# Nanobody mutations against a SiaC family protein

Target, a bacterial SiaC family regulatory phosphoprotein domain-containing protein: METIIREDTPKTPFVRLDGEKGFVEIKGRSIPENSVDFYKPLIDWIDQYAKSPQENTVINIQLEYFNTSSSKCILDIFKKLELLHKKGHKVQVNWYYEEDDEDMFEAGEDYQSIINLPFKMIEMEE

Starting nanobody (VHH): QVQLVESGGGLVQAGGSLRLSCAASGSSVSDYVMGWYRQAPGKQRELVAVIFDEDLKAYADSVEGRSTISSDNAKNTVYLQLSSLKPEDTAVYYCNAIPKNSIFPFRADRYWGQGTQVTVSS

The two are predicted to dock like this:
Amino acid sequence: METIIREDTPKTPFVRLDGEKGFVEIKGRSIPENSVDFYKPLIDWIDQYAKSPQENTVINIQLEYFNTSSSKCILDIFKKLELLHKKGHKVQVNWYYEEDDEDMFEAGEDYQSIINLPFKMIEMEE
Amino acid sequence: QVQLVESGGGLVQAGGSLRLSCAASGSSVSDYVMGWYRQAPGKQRELVAVIFDEDLKAYADSVEGRSTISSDNAKNTVYLQLSSLKPEDTAVYYCNAIPKNSIFPFRADRYWGQGTQVTVSS
Repeated sequence: METIIREDTPKTPFVRLDGEKGFVEIKGRSIPENSVDFYKPLIDWIDQYAKSPQENTVINIQLEYFNTSSSKCILDIFKKLELLHKKGHKVQVNWYYEEDDEDMFEAGEDYQSIINLPFKMIEMEE
Repeated sequence: QVQLVESGGGLVQAGGSLRLSCAASGSSVSDYVMGWYRQAPGKQRELVAVIFDEDLKAYADSVEGRSTISSDNAKNTVYLQLSSLKPEDTAVYYCNAIPKNSIFPFRADRYWGQGTQVTVSS
């Protein structure tokens, strides 16, 4: 399965999708004008990955900020990984937030409450 | 911008049902991601249910299968139907609105109601 790397822009995050390692990374800022169009290739990639997943899958979310439409797409991604976890594959979510960023911390806790996946809340130092 | 008033709480016996209402004013609920939170005595506030639209809703494990979040745009109201209530569901329930055009989480305006008490007796 092909590895996908997308470089970040001021409005869109860096993305790494690595099927051989079972690793997904979304890092930077996510305020695209059309979140559905931006995230569709990622969601399609996850659908394909789920057909023959690795024993362990890790997803890193390290966002400075994101818009509400991105939050919907991120929820869709987590829901697909939740199905994989329910089938017995190990999935780990790493949710990064900066020290003193209570809003990003709370966003991670909200996802954790409605997604049945192991979340690790990781504080970054300024 | 939006003001939220919850209602429909009260005392109910275990196994019963309640329908919580969140009446919005000042703006349409259709412009917001609407959610319900609850805070039990001595516990942190937790997200219970969220509705992005009729095709995307999510629920906490503790209420999945026993709850339904819905909206009625004509009445500008969001509902949380709770059934098969347990004593563990005792909490103050809060309605929350986040504008669909906001930047999460730092810049988003979050609007909260004052809450409605649900008490489930055994």

The site combined helical target residues, including Thr68, Ser71, Lys72, Leu75, Asp110 and Ile114, with loop residues such as Tyr65 and Phe66. The nanobody's CDR2 lay against target Lys72 and Leu75, its CDR3 along target Tyr65 to Thr68, and its framework over target Asp110 and Ile114. Numbering is sequential along each chain and follows no antibody scheme.

All structures and binding outcomes here are predictions from a modeled interface, not measurements. Each variant was made from and compared with the template, the best design up to that point. Residues belong to the nanobody unless assigned to the target.

## D53M+S102A

Asp53 in CDR2 formed a salt bridge with target Lys72, and Ser102 in CDR3 hydrogen-bonded to target Thr68 through backbone atoms. The pair of mutations was predicted to destabilize the complex severely, and no reliable binding mode emerged. Methionine cannot pair with lysine's charge, a plausible cause, but neither mutation was tried alone.

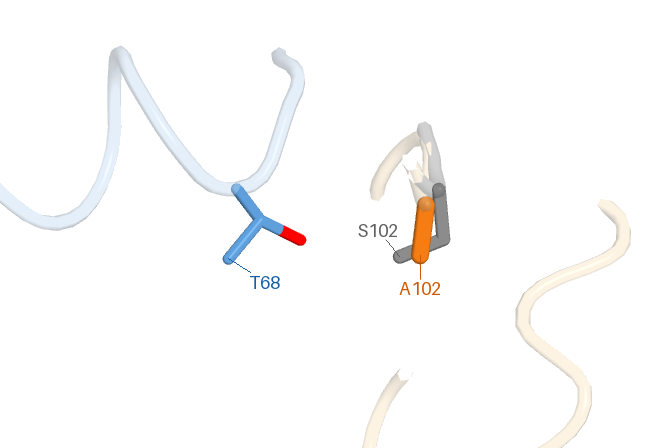
S102A near target Thr68, with the old side chain gray, the new one orange and target residues blue. Only one of the repeated predictions is pictured each time, with dashes for its possible hydrogen bonds; the text counts only contacts that most of the models share.

## A58E

Ala58 in CDR2 rested against target Ile114. Glutamate here was predicted to destabilize the complex greatly, leaving the nanobody's placement uncertain. A longer, charged side chain probably fitted poorly against this nonpolar surface.

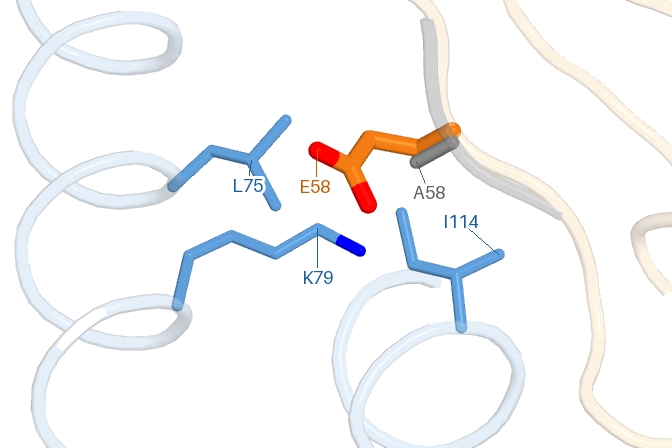
A58E laid onto the earlier pose, with target Leu75, Lys79 and Ile114.

## L56M

Leu56 in CDR2 packed against target Lys72 and Leu75. Methionine was predicted to stabilize the complex, and this variant became the template. Met56 kept both contacts and also reached target Asp76 and Lys79. The backbone of Lys57 gained a hydrogen bond to target Lys79, while Phe104 lost contact with target Thr68. The longer, unbranched side chain likely let CDR2 cover more of the helix.

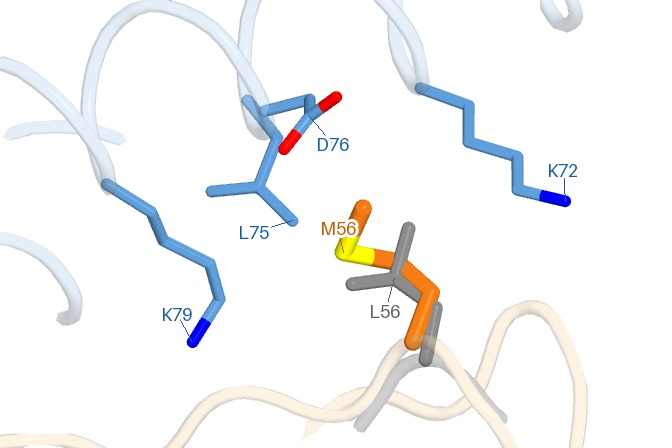
L56M with target Lys72, Leu75, Asp76 and Lys79.

## A58V+F106E

Ala58 now touched target Leu75 as well as Ile114, and Phe106 in CDR3 lay against target Tyr65. A large predicted destabilization followed, with no dependable pose. Branched valine may have crowded the space around position 58, or Glu106 may have been repelled by nearby target aspartates. The two effects could not be separated.

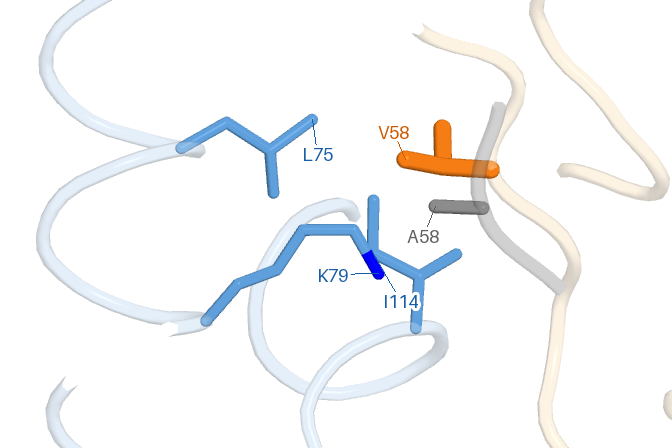
A58V with target Leu75, Lys79 and Ile114.

## Y59H

Tyr59 in CDR2 only grazed target Ser113 and Ile114. Histidine was predicted to leave the stability of the complex about unchanged, so the template was kept. His59 made the same faint contacts, consistent with a peripheral position. Pro105 lost contact with target Tyr65 and Asp101, and Phe106 with target Tyr65, at no evident cost.

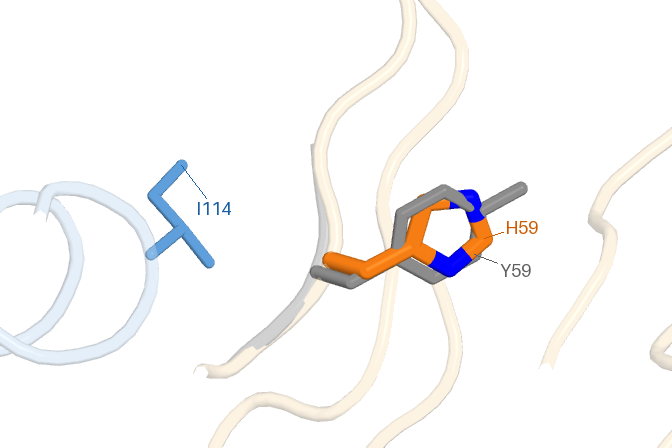
Y59H beside target Ile114.

## V50P+N101H

Val50 in CDR2 lightly touched target Ile114, while Asn101 in CDR3 had no consistent partner. Together the mutations were predicted to destabilize the complex strongly. Pro50 packed against target Ile114 and His101 brushed target Thr68, so the contacts did not explain the loss. Proline lacks a backbone NH and may have disturbed the strand leading into the CDR2 turn.

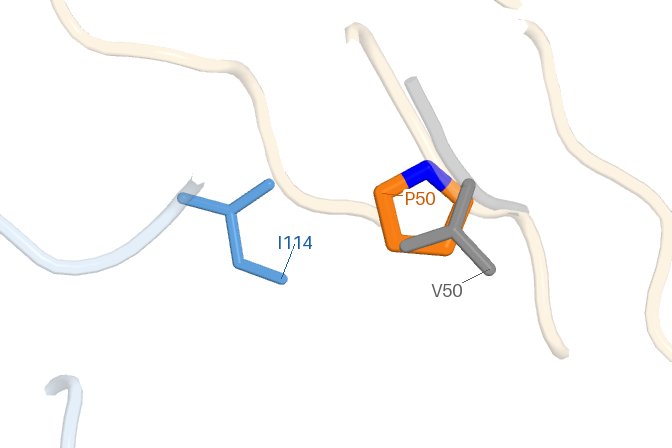
V50P beside target Ile114.

## F52L

Phe52 in CDR2 sat against target Ser71, Lys72 and Leu75. With leucine, the complex was predicted to be far less stable, and no convincing pose was found. Leucine is also hydrophobic, which suggests that the size and flat face of the ring mattered.

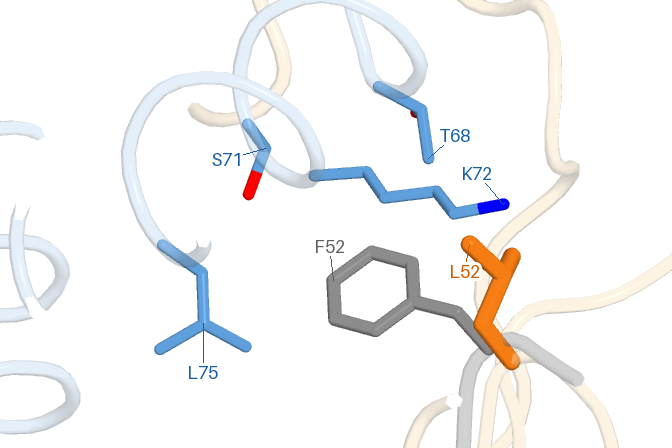
F52L laid onto the earlier pose, with target Thr68, Ser71, Lys72 and Leu75.

## F106Q+R107H

In CDR3, Phe106 packed against target Tyr65, and Arg107 made no lasting contact. The double mutation was predicted to stabilize the complex and joined L56M in the template. Gln106 had no regular partner, His107 just reached target Asp103, and Pro105 lost contact with target Asp101. These sparse contacts did not account for the gain, and neither mutation could be credited alone.

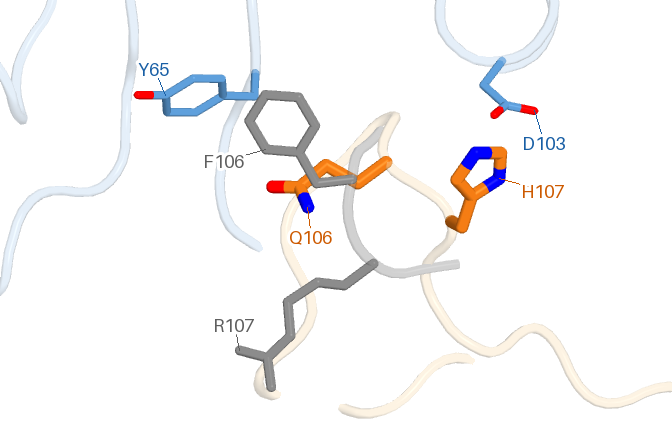
F106Q+R107H with target Tyr65 and Asp103.

## A58W

Ala58 still lay against target Leu75 and Ile114. Tryptophan was predicted to destabilize the complex drastically, and the nanobody could not be placed with confidence. Alongside the glutamate and valine variants, this suggested room for only a small side chain, whatever its polarity.

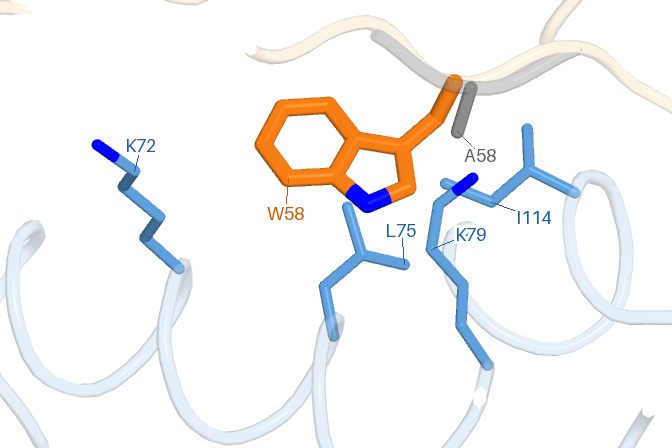
A58W laid onto the earlier pose, with target Lys72, Leu75, Lys79 and Ile114.

## K57A+I103S

Lys57 in CDR2 hydrogen-bonded through its backbone to target Lys79, and Ile103 in CDR3 packed against target Ile31 and Tyr65. The prediction was a much less stable complex. Ala57 lost the bond, and Ser103 only skimmed target Ile31. Met56 came away from target Asp76 and Lys79, and Ala58 from target Leu75.

Asn101 gained a backbone hydrogen bond to target Thr68, and Gln106 met target Phe66, but these did not compensate. Since alanine retains the backbone atoms, the lost bond suggested that CDR2 had shifted, though either mutation could have been responsible.

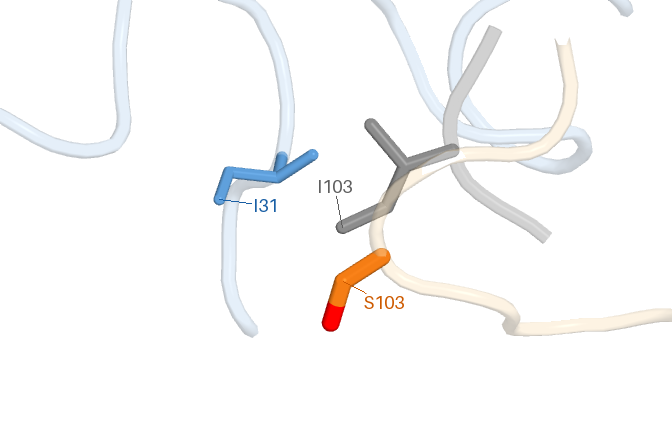
I103S near target Ile31, with the old binder laid onto the new pose.

## F52Y+F104S

Phe52 contacted target Ser71, Lys72 and Leu75, while Phe104 in CDR3 packed against target Phe66 and shared a backbone hydrogen bond with it. This combination was predicted to stabilize the complex, and both mutations were carried forward. Tyr52 kept the ring's packing and added a hydrogen bond to target Ser71. Ser104 made only glancing contact with target Tyr65 and Phe66.

CDR3 also rearranged. Pro105 moved from target Tyr65 and Asp103 to target Asn67 and Thr68, Gln106 packed against target Phe66, and Ile103 left target Tyr65. The new hydroxyl, the resettled loop or both may have supplied the gain.

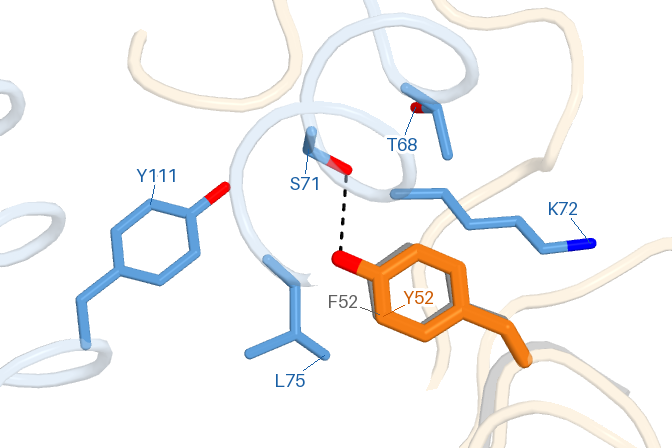
F52Y with target Thr68, Ser71, Lys72, Leu75 and Tyr111.

## Y52Q

Tyr52 hydrogen-bonded to target Ser71 and packed against it and target Lys72 and Leu75. Glutamine was predicted to destabilize the complex sharply, with no credible pose. Its amide can form hydrogen bonds, but apparently could not replace the broad aromatic surface.

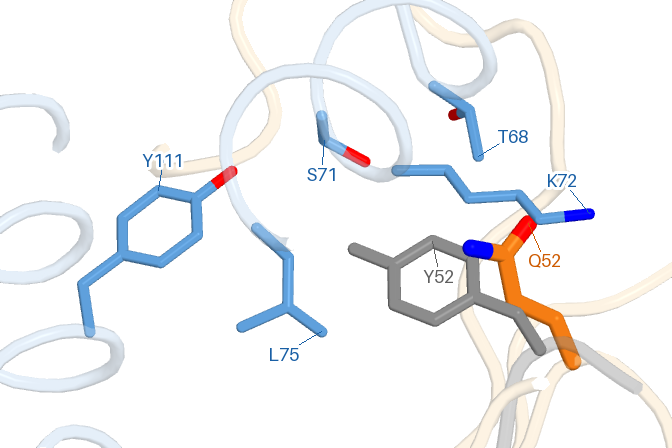
Y52Q laid onto the earlier pose, with target Thr68, Ser71, Lys72, Leu75 and Tyr111.

## Y59R+S104I

Both old residues made marginal contacts, Tyr59 with target Ser113 and Ile114, and Ser104 with target Tyr65 and Phe66. Replacing them was predicted to destabilize the complex substantially. Arg59 grazed target Ile114, and Ile104 restored the packing and backbone bond with target Phe66.

Ile103 and Pro105 returned to their earlier partners, while Pro105 left target Asn67 and Thr68, and Pro99 lost its backbone bond to target Thr68. The weaker hold on that threonine may have been costly, although the charge of Arg59 could also have contributed.

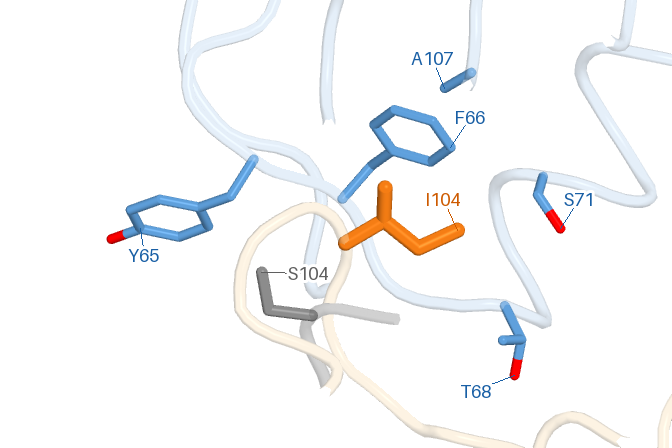
S104I with target Tyr65, Phe66, Thr68, Ser71 and Ala107.

## Y52H+P105L

Tyr52 engaged target Ser71, Lys72 and Leu75, and Pro105 in CDR3 rested on target Asn67 and Thr68. The complex was predicted to be heavily destabilized, and its geometry remained unresolved. Histidine offers a smaller, more polar ring, and leucine removes proline's restraint on the loop. Either could have caused the loss.

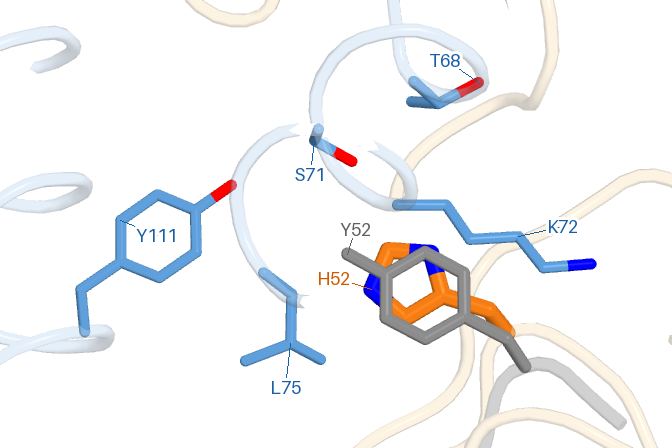
Y52H with target Thr68, Ser71, Lys72, Leu75 and Tyr111.

## Y52T+Q106T

Tyr52 held the same contacts. In this template, Gln106 hydrogen-bonded to the backbone of target Phe66 and packed against target Phe66 and Met104. The two threonines were predicted to destabilize the complex markedly, and no trustworthy pose resulted. Threonine was probably too short to replace the ring or match glutamine's reach, though their separate costs were unknown.

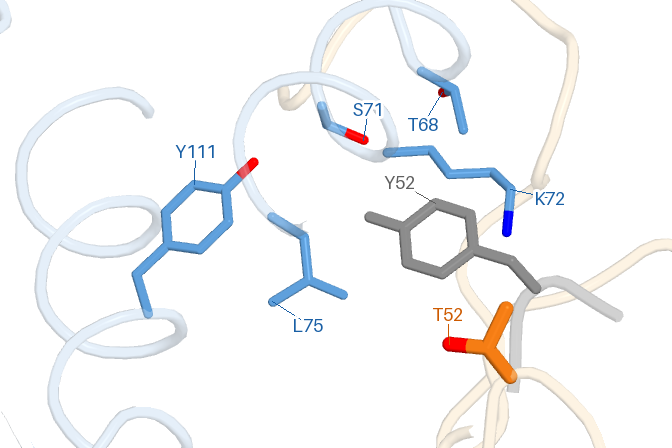
Y52T with target Thr68, Ser71, Lys72, Leu75 and Tyr111.

## Y59F

Tyr59 remained in slight contact with target Ser113 and Ile114. Phenylalanine was predicted neither to stabilize nor to destabilize the complex appreciably, and the template stood. Phe59 touched the same residues just as lightly, so the hydroxyl appeared dispensable.

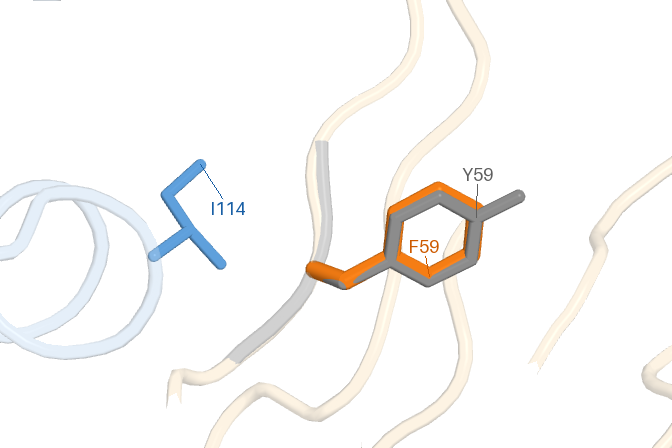
Y59F beside target Ile114.

## The best design

The best design carried F52Y+L56M+F104S+F106Q+R107H. Its complex was predicted to be far more stable than the starting one, with a confidently modeled interface.

Final sequence: QVQLVESGGGLVQAGGSLRLSCAASGSSVSDYVMGWYRQAPGKQRELVAVIYDEDMKAYADSVEGRSTISSDNAKNTVYLQLSSLKPEDTAVYYCNAIPKNSISPQHADRYWGQGTQVTVSS

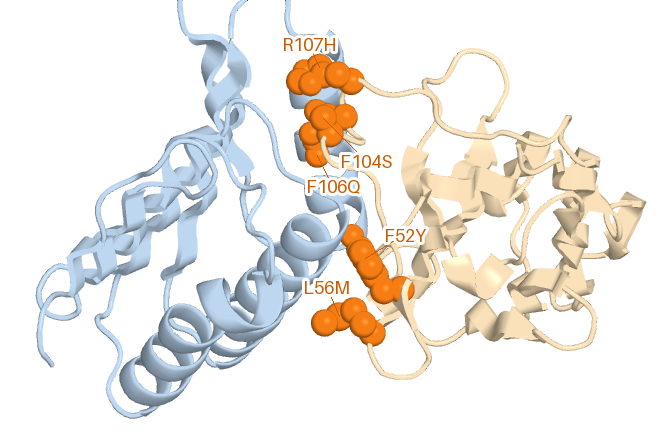
The final complex, with the target pale blue, the nanobody pale orange and the changed side chains as orange spheres.

## What the target wants from a binder

The predictions favored close coverage of the target helix from Ser71 to Lys79 by CDR2. That meant a six-membered aromatic ring at 52, finally a tyrosine bonded to target Ser71, a long, flexible methionine at 56, and a small alanine at 58. Asp53 paired with target Lys72, and the Lys57 backbone bonded to target Lys79.

In CDR3, the favored arrangement held target Thr68 through backbone bonds from Pro99 and Ser102 and packing from Pro105. It placed a small serine at 104 and polar residues after the proline, with Gln106 bonded to target Phe66 and His107 to target Asp101. These last three residues all arrived in double mutations, so their individual value remained uncertain.

Tyr37 and Arg110 bonded to target Asp110, and Leu47 packed against target Asp110 and Ile114. These contacts persisted, but the positions were never varied. Position 59 accepted tyrosine, histidine or phenylalanine.

The predictions argued most clearly against losing the ring at 52 or adding bulk or charge at 58. Paired mutations also suggested caution about removing the charge at 53 or introducing proline at 50.